A minibinder for a DUF1496 domain-containing protein from Microvirga

A tryptophan on a helical stretch is the most distinctive residue of this site on a DUF1496 domain-containing protein from Microvirga. The site also offers aliphatic side chains, a loop proline and several polar or charged groups.

The target sequence, which may be a single domain of the protein, is: MRSLVLLLALAATPAAAQAERVTLQSLHVLCSTPATANYLNELRSNRSAWTAQVKSETAQKRCTILPAATNVWVESRSGALTCVKGDDLPNCGWTVLDAAG

The starting design, a minibinder of 93 residues, is: SAEERFERRLRELIRRARRRLERALGGHPEVVERLVRRAKRAIEEVADPGDYSQHHIEWIELVMKALVKWLIRRAKRRLRAAGEPVPEGDDDD

In silico complex, binder last:
């Protein structure tokens, strides 16, 4: 079964490349631009600076916070960043998808 | 102690979140309880054991407010889609 699926995945699955669905494994901060998301990622080793920036970006509505166990789908990728969209989001939001920590 | 003040503040934040959820979703107590549990899990996820600083409690408060707002909007959307009554207003608390 796995070998047949592997062959089909390599040759046929452009159709399976439609909405990639994931479940968030941790709290994520989603931002309207990849530049903002990248800046937050650069701060991740400095918790105080990171927290202050998240507070600022959320207050200015450039970022939003989604809890763990939220189902989202991938709309696009740019380097280490992924733009994901959920049910109650008008646009996708940029985050480091494994960035729980 | 700083630990006691932190824990009291944390209980207060959870109590405020419950009241906000109850105002928004009071006709659905099982939904409120599920969302309170989800909010508590989010606190456990972002909390740093042993950090009782004011900065840390402010971070937890930020997360809780954003999460509760998101949880209310999503729950109301689901209830409306199911044809259930939903209290009007108050999403901006």
């Amino acid at each position: 079964m796995r070998s047949l699926v592997l062959l089909l995945a390599l040759a046929a699955t452009p159709a399976a490349a439609q909405a990639e669905r994931v479940t968030l494994q941790s709290l994520h901060v989603l931002c309207s631009t990849p530049a903002t998301a990248n800046y937050l990622n650069e701060l991740r080793s400095n918790r105080s600076a990171w927290t202050a920036q998240v507070k600022s970006e959320t207050a200015q509505k450039r970022c939003t916070i989604l809890p763990a166990a939220t189902n989202v789908w991938v709309e696009s990728r740019s380097g280490a960043l992924t733009c994901v969209k959920g049910d109650d989001l008008p646009n996708c939001g940029w985050t480091v998808l494994d960035a729980a920590g | 102690s700083a630990e006691e003040r932190f824990e009291r503040r944390l209980r207060e934040l959870i109590r405020r979140a419950r009241r906000r959820l109850e105002r928004a979703l009071g006709g659905h107590p099982e939904v409120v309880e599920r969302l309170v549990r989800r909010a508590k899990r989010a606190i456990e996820e972002v909390a740093d054991p042993g950090d009782y600083s004011q900065h840390h409690i402010e971070w937890i408060e930020l997360v809780m407010k954003a999460l509760v707002k998101w949880l209310i909007r999503r729950a109301k959307r689901r209830l409306r889609a199911a044809g259930e009554p939903v209290p009007e207003g108050d999403d901006d608390d």

Every structure and binding outcome described here is a computational prediction, not a measurement.

At the start, the binder meets the target mainly through helix 3. Its W59 rests against target W50, T51 and V54, and its L62 against target V54 and K55. Further along, binder V63, A66 and L67 meet target L27, I65 and P67 respectively, while binder W70 covers the region around that proline. Salt bridges join binder D48 to target R47 and binder R77 to target D88. Each candidate carries mutations made in the baseline, the best binder so far, and is compared with it.

Candidate 1. R9Q+L10K+A42K is predicted to be advantageous. Positions 9 and 10, in binder helix 1, have no lasting contact with the target before or after. In helix 2, A42 also lacks a partner, but the longer lysine donates a hydrogen bond to the backbone of target P67. Binder W70 meanwhile trades target T70 for target A68. The new hydrogen bond is a plausible source of the gain, although its effect is not separated from the helix 1 changes. All three mutations enter the baseline.

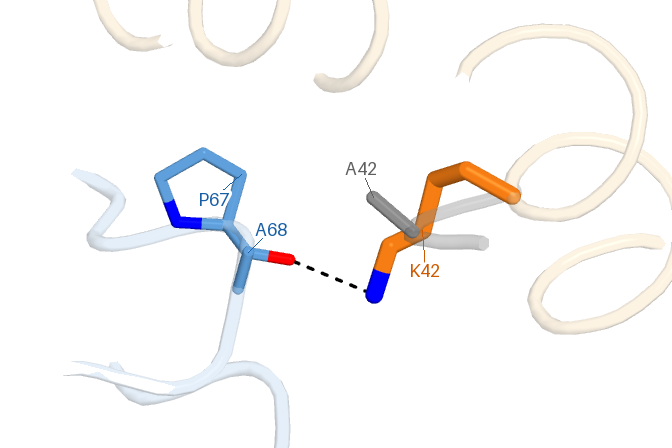
A42K is shown beside target P67 and A68, with the old side chain gray, the new one orange and target residues blue. The close-ups each come from a single predicted structure, whose polar contacts are dashed; the discussion ignores those that don't recur across predictions.

Candidate 2. W59F is predicted to be tolerated, with essentially no change. The tryptophan in helix 3 lies against target W50, T51 and V54, whereas the smaller phenylalanine meets target R47 and W50. Binder A66 gains contact with target P67, and binder E58 loses its salt bridge to target K55. Another aromatic ring can apparently serve here, with gains and losses roughly cancelling. The baseline keeps W59.

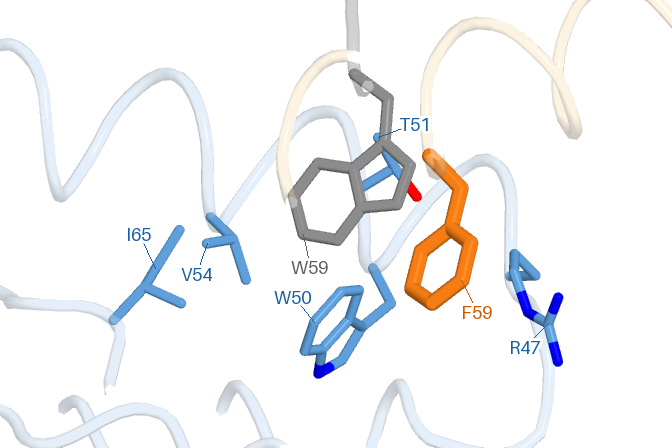
W59F appears among target R47, W50, T51, V54 and I65.

Candidate 3. For D48E+W59L, the predicted effect is neutral. Either acid at binder loop position 48 only grazes target R47. Leucine at 59 stays against target W50 but gives up T51 and V54, which suggests that nonpolar contact with W50 matters more than aromaticity or full coverage of the target helix. Neither mutation is retained.

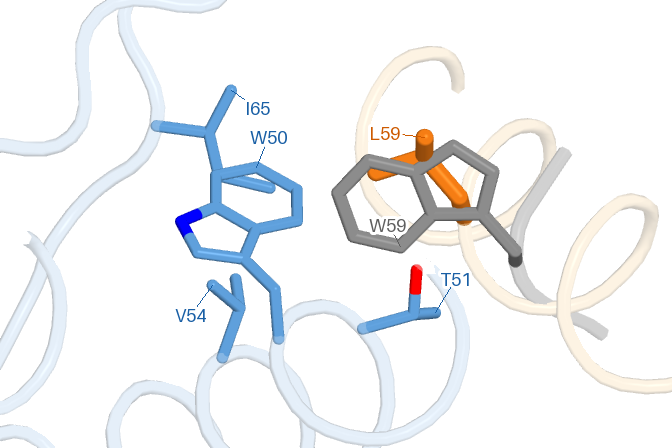
W59L is drawn with target W50, T51, V54 and I65.

Candidate 4. E58R+L67I is predicted to be severely damaging. In the baseline, these helix 3 residues form a salt bridge with target K55 and pack against target P67, respectively. The candidate cannot be placed reliably on the target, so its contacts are unknown. Arginine may be repelled by the lysine, and β-branched isoleucine may fit the proline or the helix less well than leucine. Either could be responsible, and both are discarded.

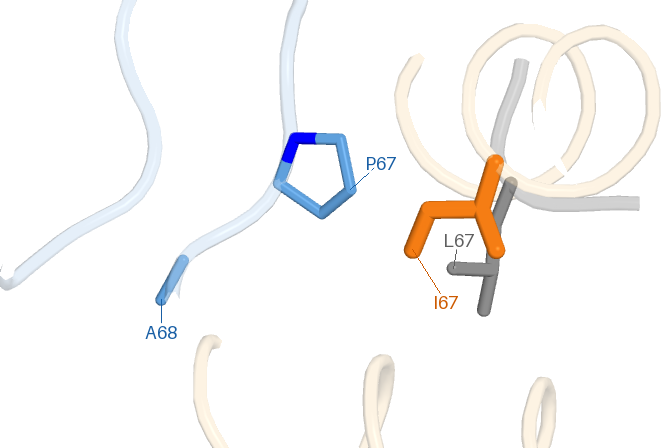
L67I is shown near target P67 and A68.

Candidate 5. An advantage is predicted for E58D+V68A. Shortening the acid at binder position 58 removes its salt bridge, leaving only glancing contact with target T51 and K55. Binder position 68, also in helix 3, has no persistent partner as valine or alanine. Elsewhere, binder H55 gains target R47 and binder A66 gains target P67, while binder W59 and L62 lose target T51 and I65 respectively. The helix may settle differently, but the contacts single out neither mutation. The salt bridge to K55 appears dispensable, and both mutations join the baseline.

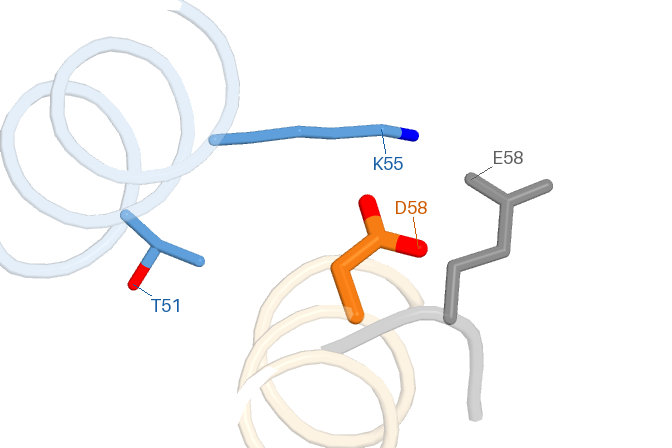
E58D is seen alongside target T51 and K55.

Candidate 6. H55D+W59F is predicted to be tolerated, without net benefit. Binder H55, early in helix 3, lies against target R47 and S48. Aspartate keeps the serine contact and forms a salt bridge with the arginine. At binder position 59, contact with target L27, W50 and I65 gives way to contact with R47 and W50. Binder S53 and H56 also engage target R47, and binder L62 reaches target T51. The added interactions may offset the lost nonpolar packing. The baseline is unchanged.

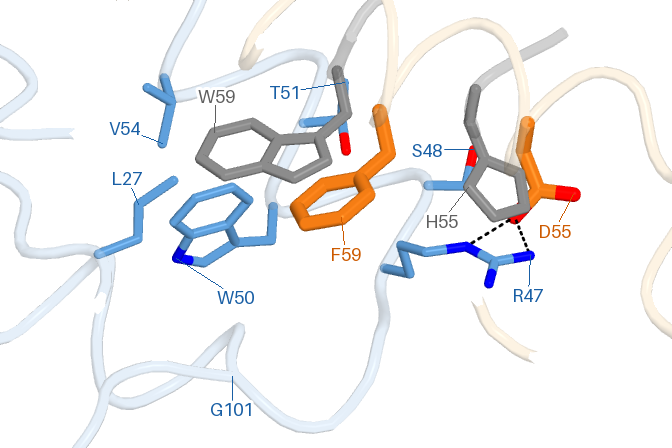
H55D+W59F is drawn with target residues including L27, R47, S48 and W50.

Candidate 7. On its own, K42M is predicted to be strongly damaging. The baseline lysine donates hydrogen bonds to target S26 and the backbone of target P67. Methionine has similar reach and still touches the proline, but its side chain has no donor. Contacts also shift along helix 3, where binder W70 exchanges target A68 for L66 and binder H55 loses target R47. This single mutation suggests that the value of K42 lies in its charged amino group, which nonpolar contact does not replace. The lysine stays.

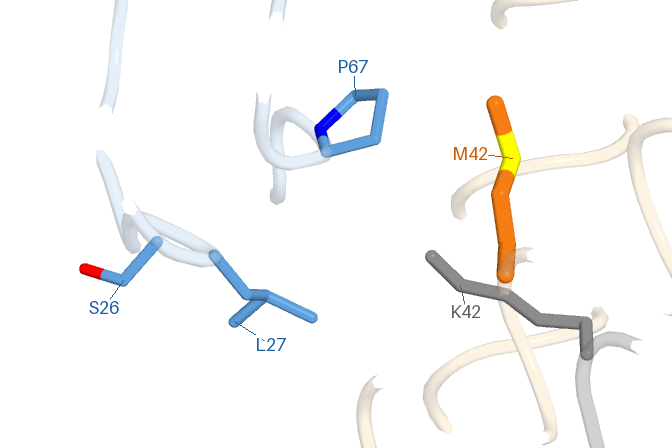
K42M appears beside target S26, L27 and P67.

Candidate 8. The prediction for R5E+A68V is that it is damaging. Neither binder position, in helix 1 and helix 3 respectively, holds a contact with the target in either form, so the interface offers no explanation. The return to valine undoes part of candidate 5, which would fit a preference for alanine there, but the charge reversal at position 5 could equally be the cause. The pair is set aside.

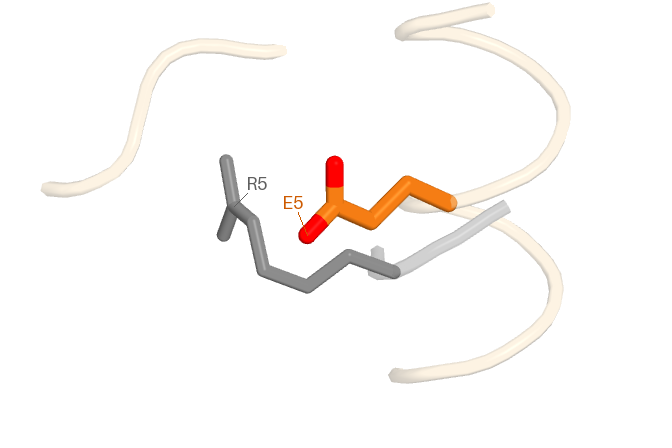
R5E is shown with no target residue near enough to be drawn.

Candidate 9. H55S+W59E is predicted to do severe damage. Serine at binder position 55 keeps target S48 but loses R47. Glutamate at 59 forms a salt bridge with that arginine and still touches target W50, yet no longer covers target L27 and I65. Binder H56 adds a hydrogen bond to R47. A carboxylate is costly to strip of water beside nonpolar groups, which may outweigh these polar gains, though the serine may share the blame. Neither mutation is kept.

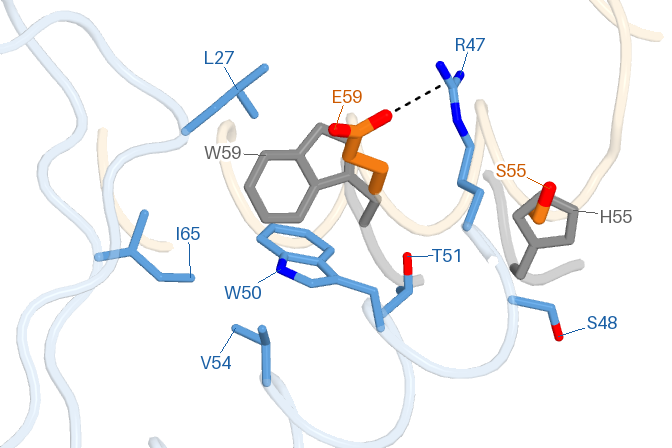
H55S+W59E is displayed with target residues including L27, R47, S48, W50 and I65.

Candidate 10. K42E+D58L+V63M is predicted to be highly damaging. No dependable bound arrangement emerges, so only the old contacts can guide interpretation. Glutamate cannot supply the hydrogen bonds that binder K42 donates to target S26 and P67. Leucine replaces an acid at the fringe of target T51 and K55, and methionine may crowd target L27, where binder V63 sits. Losing the lysine is a likely contributor, given candidate 7, but the other mutations cannot be judged separately. The baseline stands.

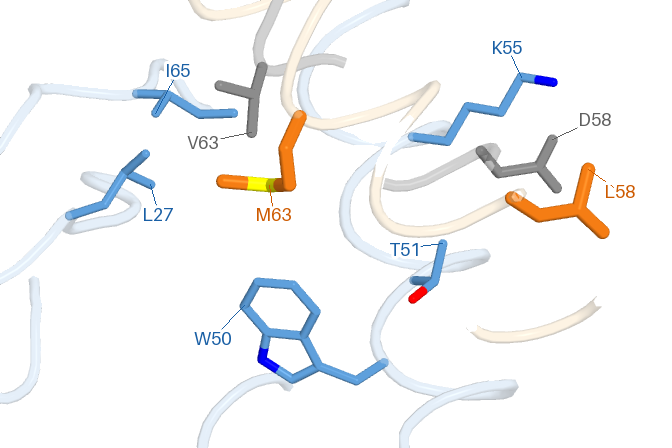
D58L+V63M is shown with target L27, W50, T51, K55 and I65.

Candidate 11. Heavy damage is predicted for H55Y+A66L+L67Y. All three mutations enlarge side chains on binder helix 3. Y55 keeps target R47 and S48, adds T51, and forms hydrogen bonds with T51 and the R47 backbone. Binder L66 retains target I65 but loses P67, while binder Y67 remains on the proline. Binder L62 moves from target V54 to I65, and the salt bridge from binder R77 to target D88 disappears. The added bulk may keep the helix from seating evenly, despite the richer local contacts. All three are rejected.

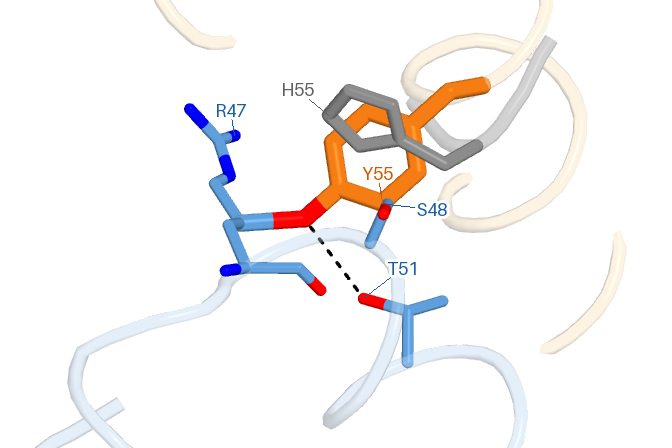
H55Y is pictured with target R47, S48 and T51.

Candidate 12. The single mutation L67E is predicted to be severely damaging. Binder L67 packs against target P67, and with glutamate in its place the complex has no trustworthy modelled geometry. The proline ring is nonpolar and offers a carboxylate neither a positive charge nor a hydrogen-bond donor, so this position probably needs a hydrophobic side chain. Leucine remains in the baseline.

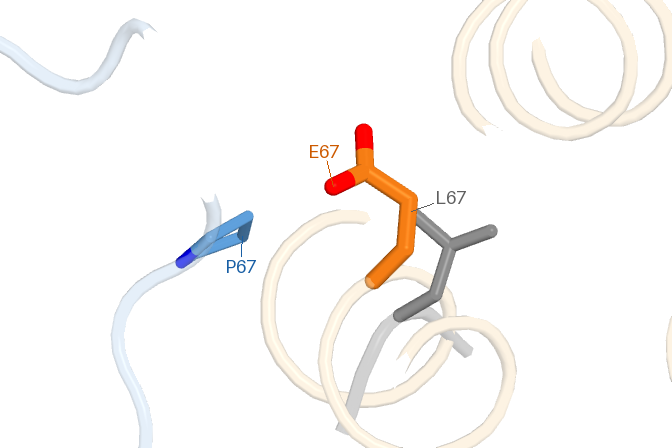
L67E is drawn next to target P67.

Candidate 13. W59Q+V63A+R77L is expected to be very damaging. In the baseline, binder W59 covers target L27, W50 and I65, binder V63 also meets L27, and binder R77 pairs with target D88. The candidate's placement is too uncertain to assign new contacts. Chemically, the mutations remove nonpolar surface around L27 together with the charge that complements D88, but their separate costs are unknown. None is carried forward.

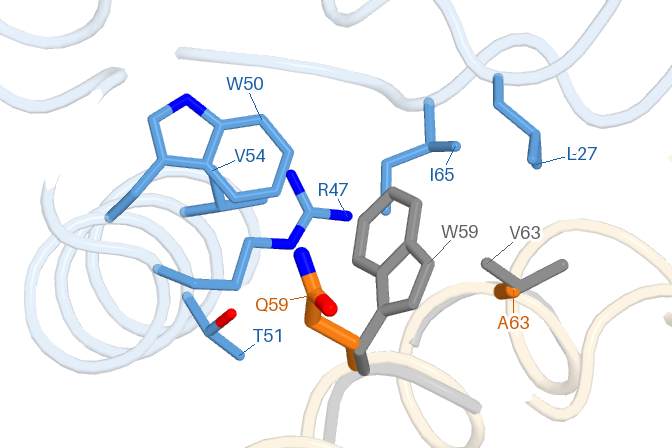
W59Q+V63A is overlaid on the earlier design's pose, with target residues including L27, W50 and I65.

Candidate 14. Y52H is predicted to be advantageous. This residue lies in the binder loop preceding helix 3, and neither tyrosine nor histidine makes sustained contact with the target. The gain belongs to this mutation, but the contacts do not explain it, and an effect on loop shape is only a possibility. H52 becomes part of the baseline.

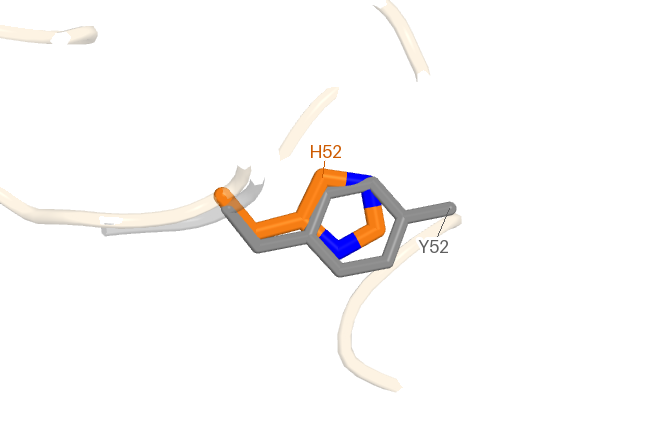
Y52H appears without target residues, as none lies close enough to draw.

Candidate 15. Taken alone, H55S is predicted to be damaging. The binder histidine now spans target R47, S48 and T51, whereas serine reaches only S48. Binder D51 gains a salt bridge to R47, but binder K42 loses its hydrogen bond to target S26 and binder W59 loses target I65. Serine seems to offer neither the coverage of histidine nor the charge pairing of the aspartate in candidate 6. The milder loss than in candidate 9 suggests that W59E adds harm there, although the baselines differ. H55 is retained.

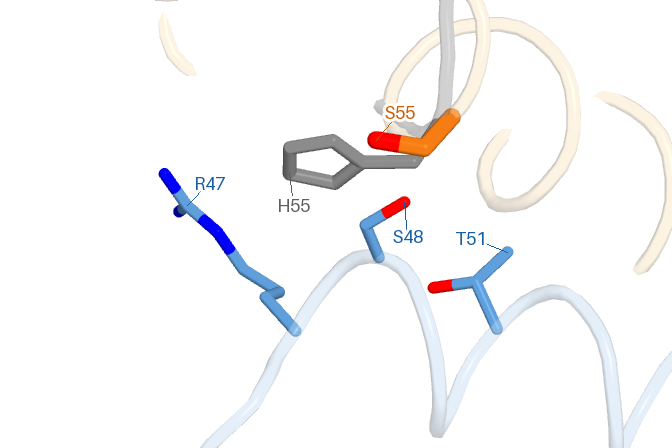
H55S is seen with target R47, S48 and T51.

Candidate 16. I43V is predicted to be tolerated, making little difference. Neither side chain at this position in binder helix 2 engages the target steadily. The neighbouring K42 loses its hydrogen bond to target S26, which hints that this bond matters less than the one to the P67 backbone. The baseline keeps isoleucine.

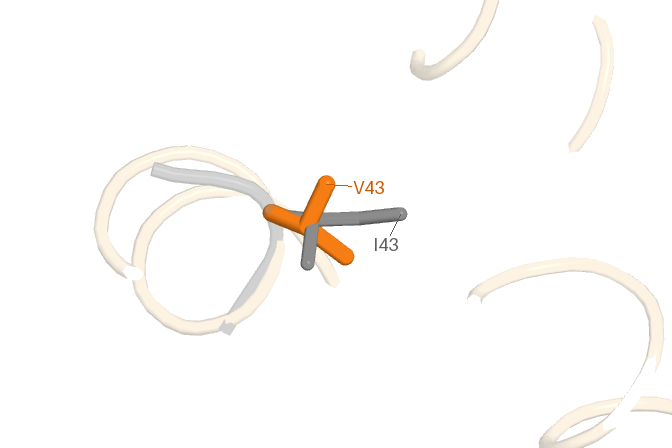
I43V is shown with no target residue within drawing distance.

The best design overall is candidate 14, which carries R9Q+L10K+A42K+Y52H+E58D+V68A. It is predicted to have a large advantage over the starting design, and its interface is modelled with confidence.

Its sequence is: SAEERFERQKRELIRRARRRLERALGGHPEVVERLVRRAKRKIEEVADPGDHSQHHIDWIELVMKALAKWLIRRAKRRLRAAGEPVPEGDDDD

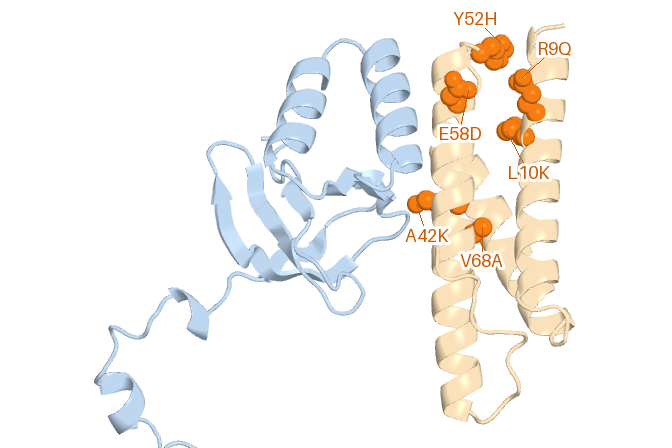
The whole final complex is shown with the target pale blue, the binder pale orange and the side chains that differ from the start as orange spheres.

Against this target, the predictions favor a helix with a nonpolar face and polar anchors around it. Binder W59 covers target L27, W50 and I65, and phenylalanine or leucine is tolerated there in the backgrounds tried. Binder L62 lies on target V54 and K55, V63 on target L27, the small A66 on target I65, L67 on target P67, and W70 on target P67 and A68. Among the anchors, the clearest preference is for lysine at binder position 42, donating a hydrogen bond to the target P67 backbone. Histidine suits binder position 55, against target R47, S48 and T51. Binder R77 pairs with target D88, though it is never tested alone. Away from the interface, histidine is favored over tyrosine at binder position 52.

The predictions disfavor losing the amino group at binder position 42, placing an acid at 67 or shrinking 55 to serine. With less certainty, because the mutations come in combinations, they also disfavor polar residues at 59 and extra bulk at 66 and 67. Added salt bridges and hydrogen bonds around target R47 bring no predicted gain in binding in the candidates that also disturb the packing of helix 3.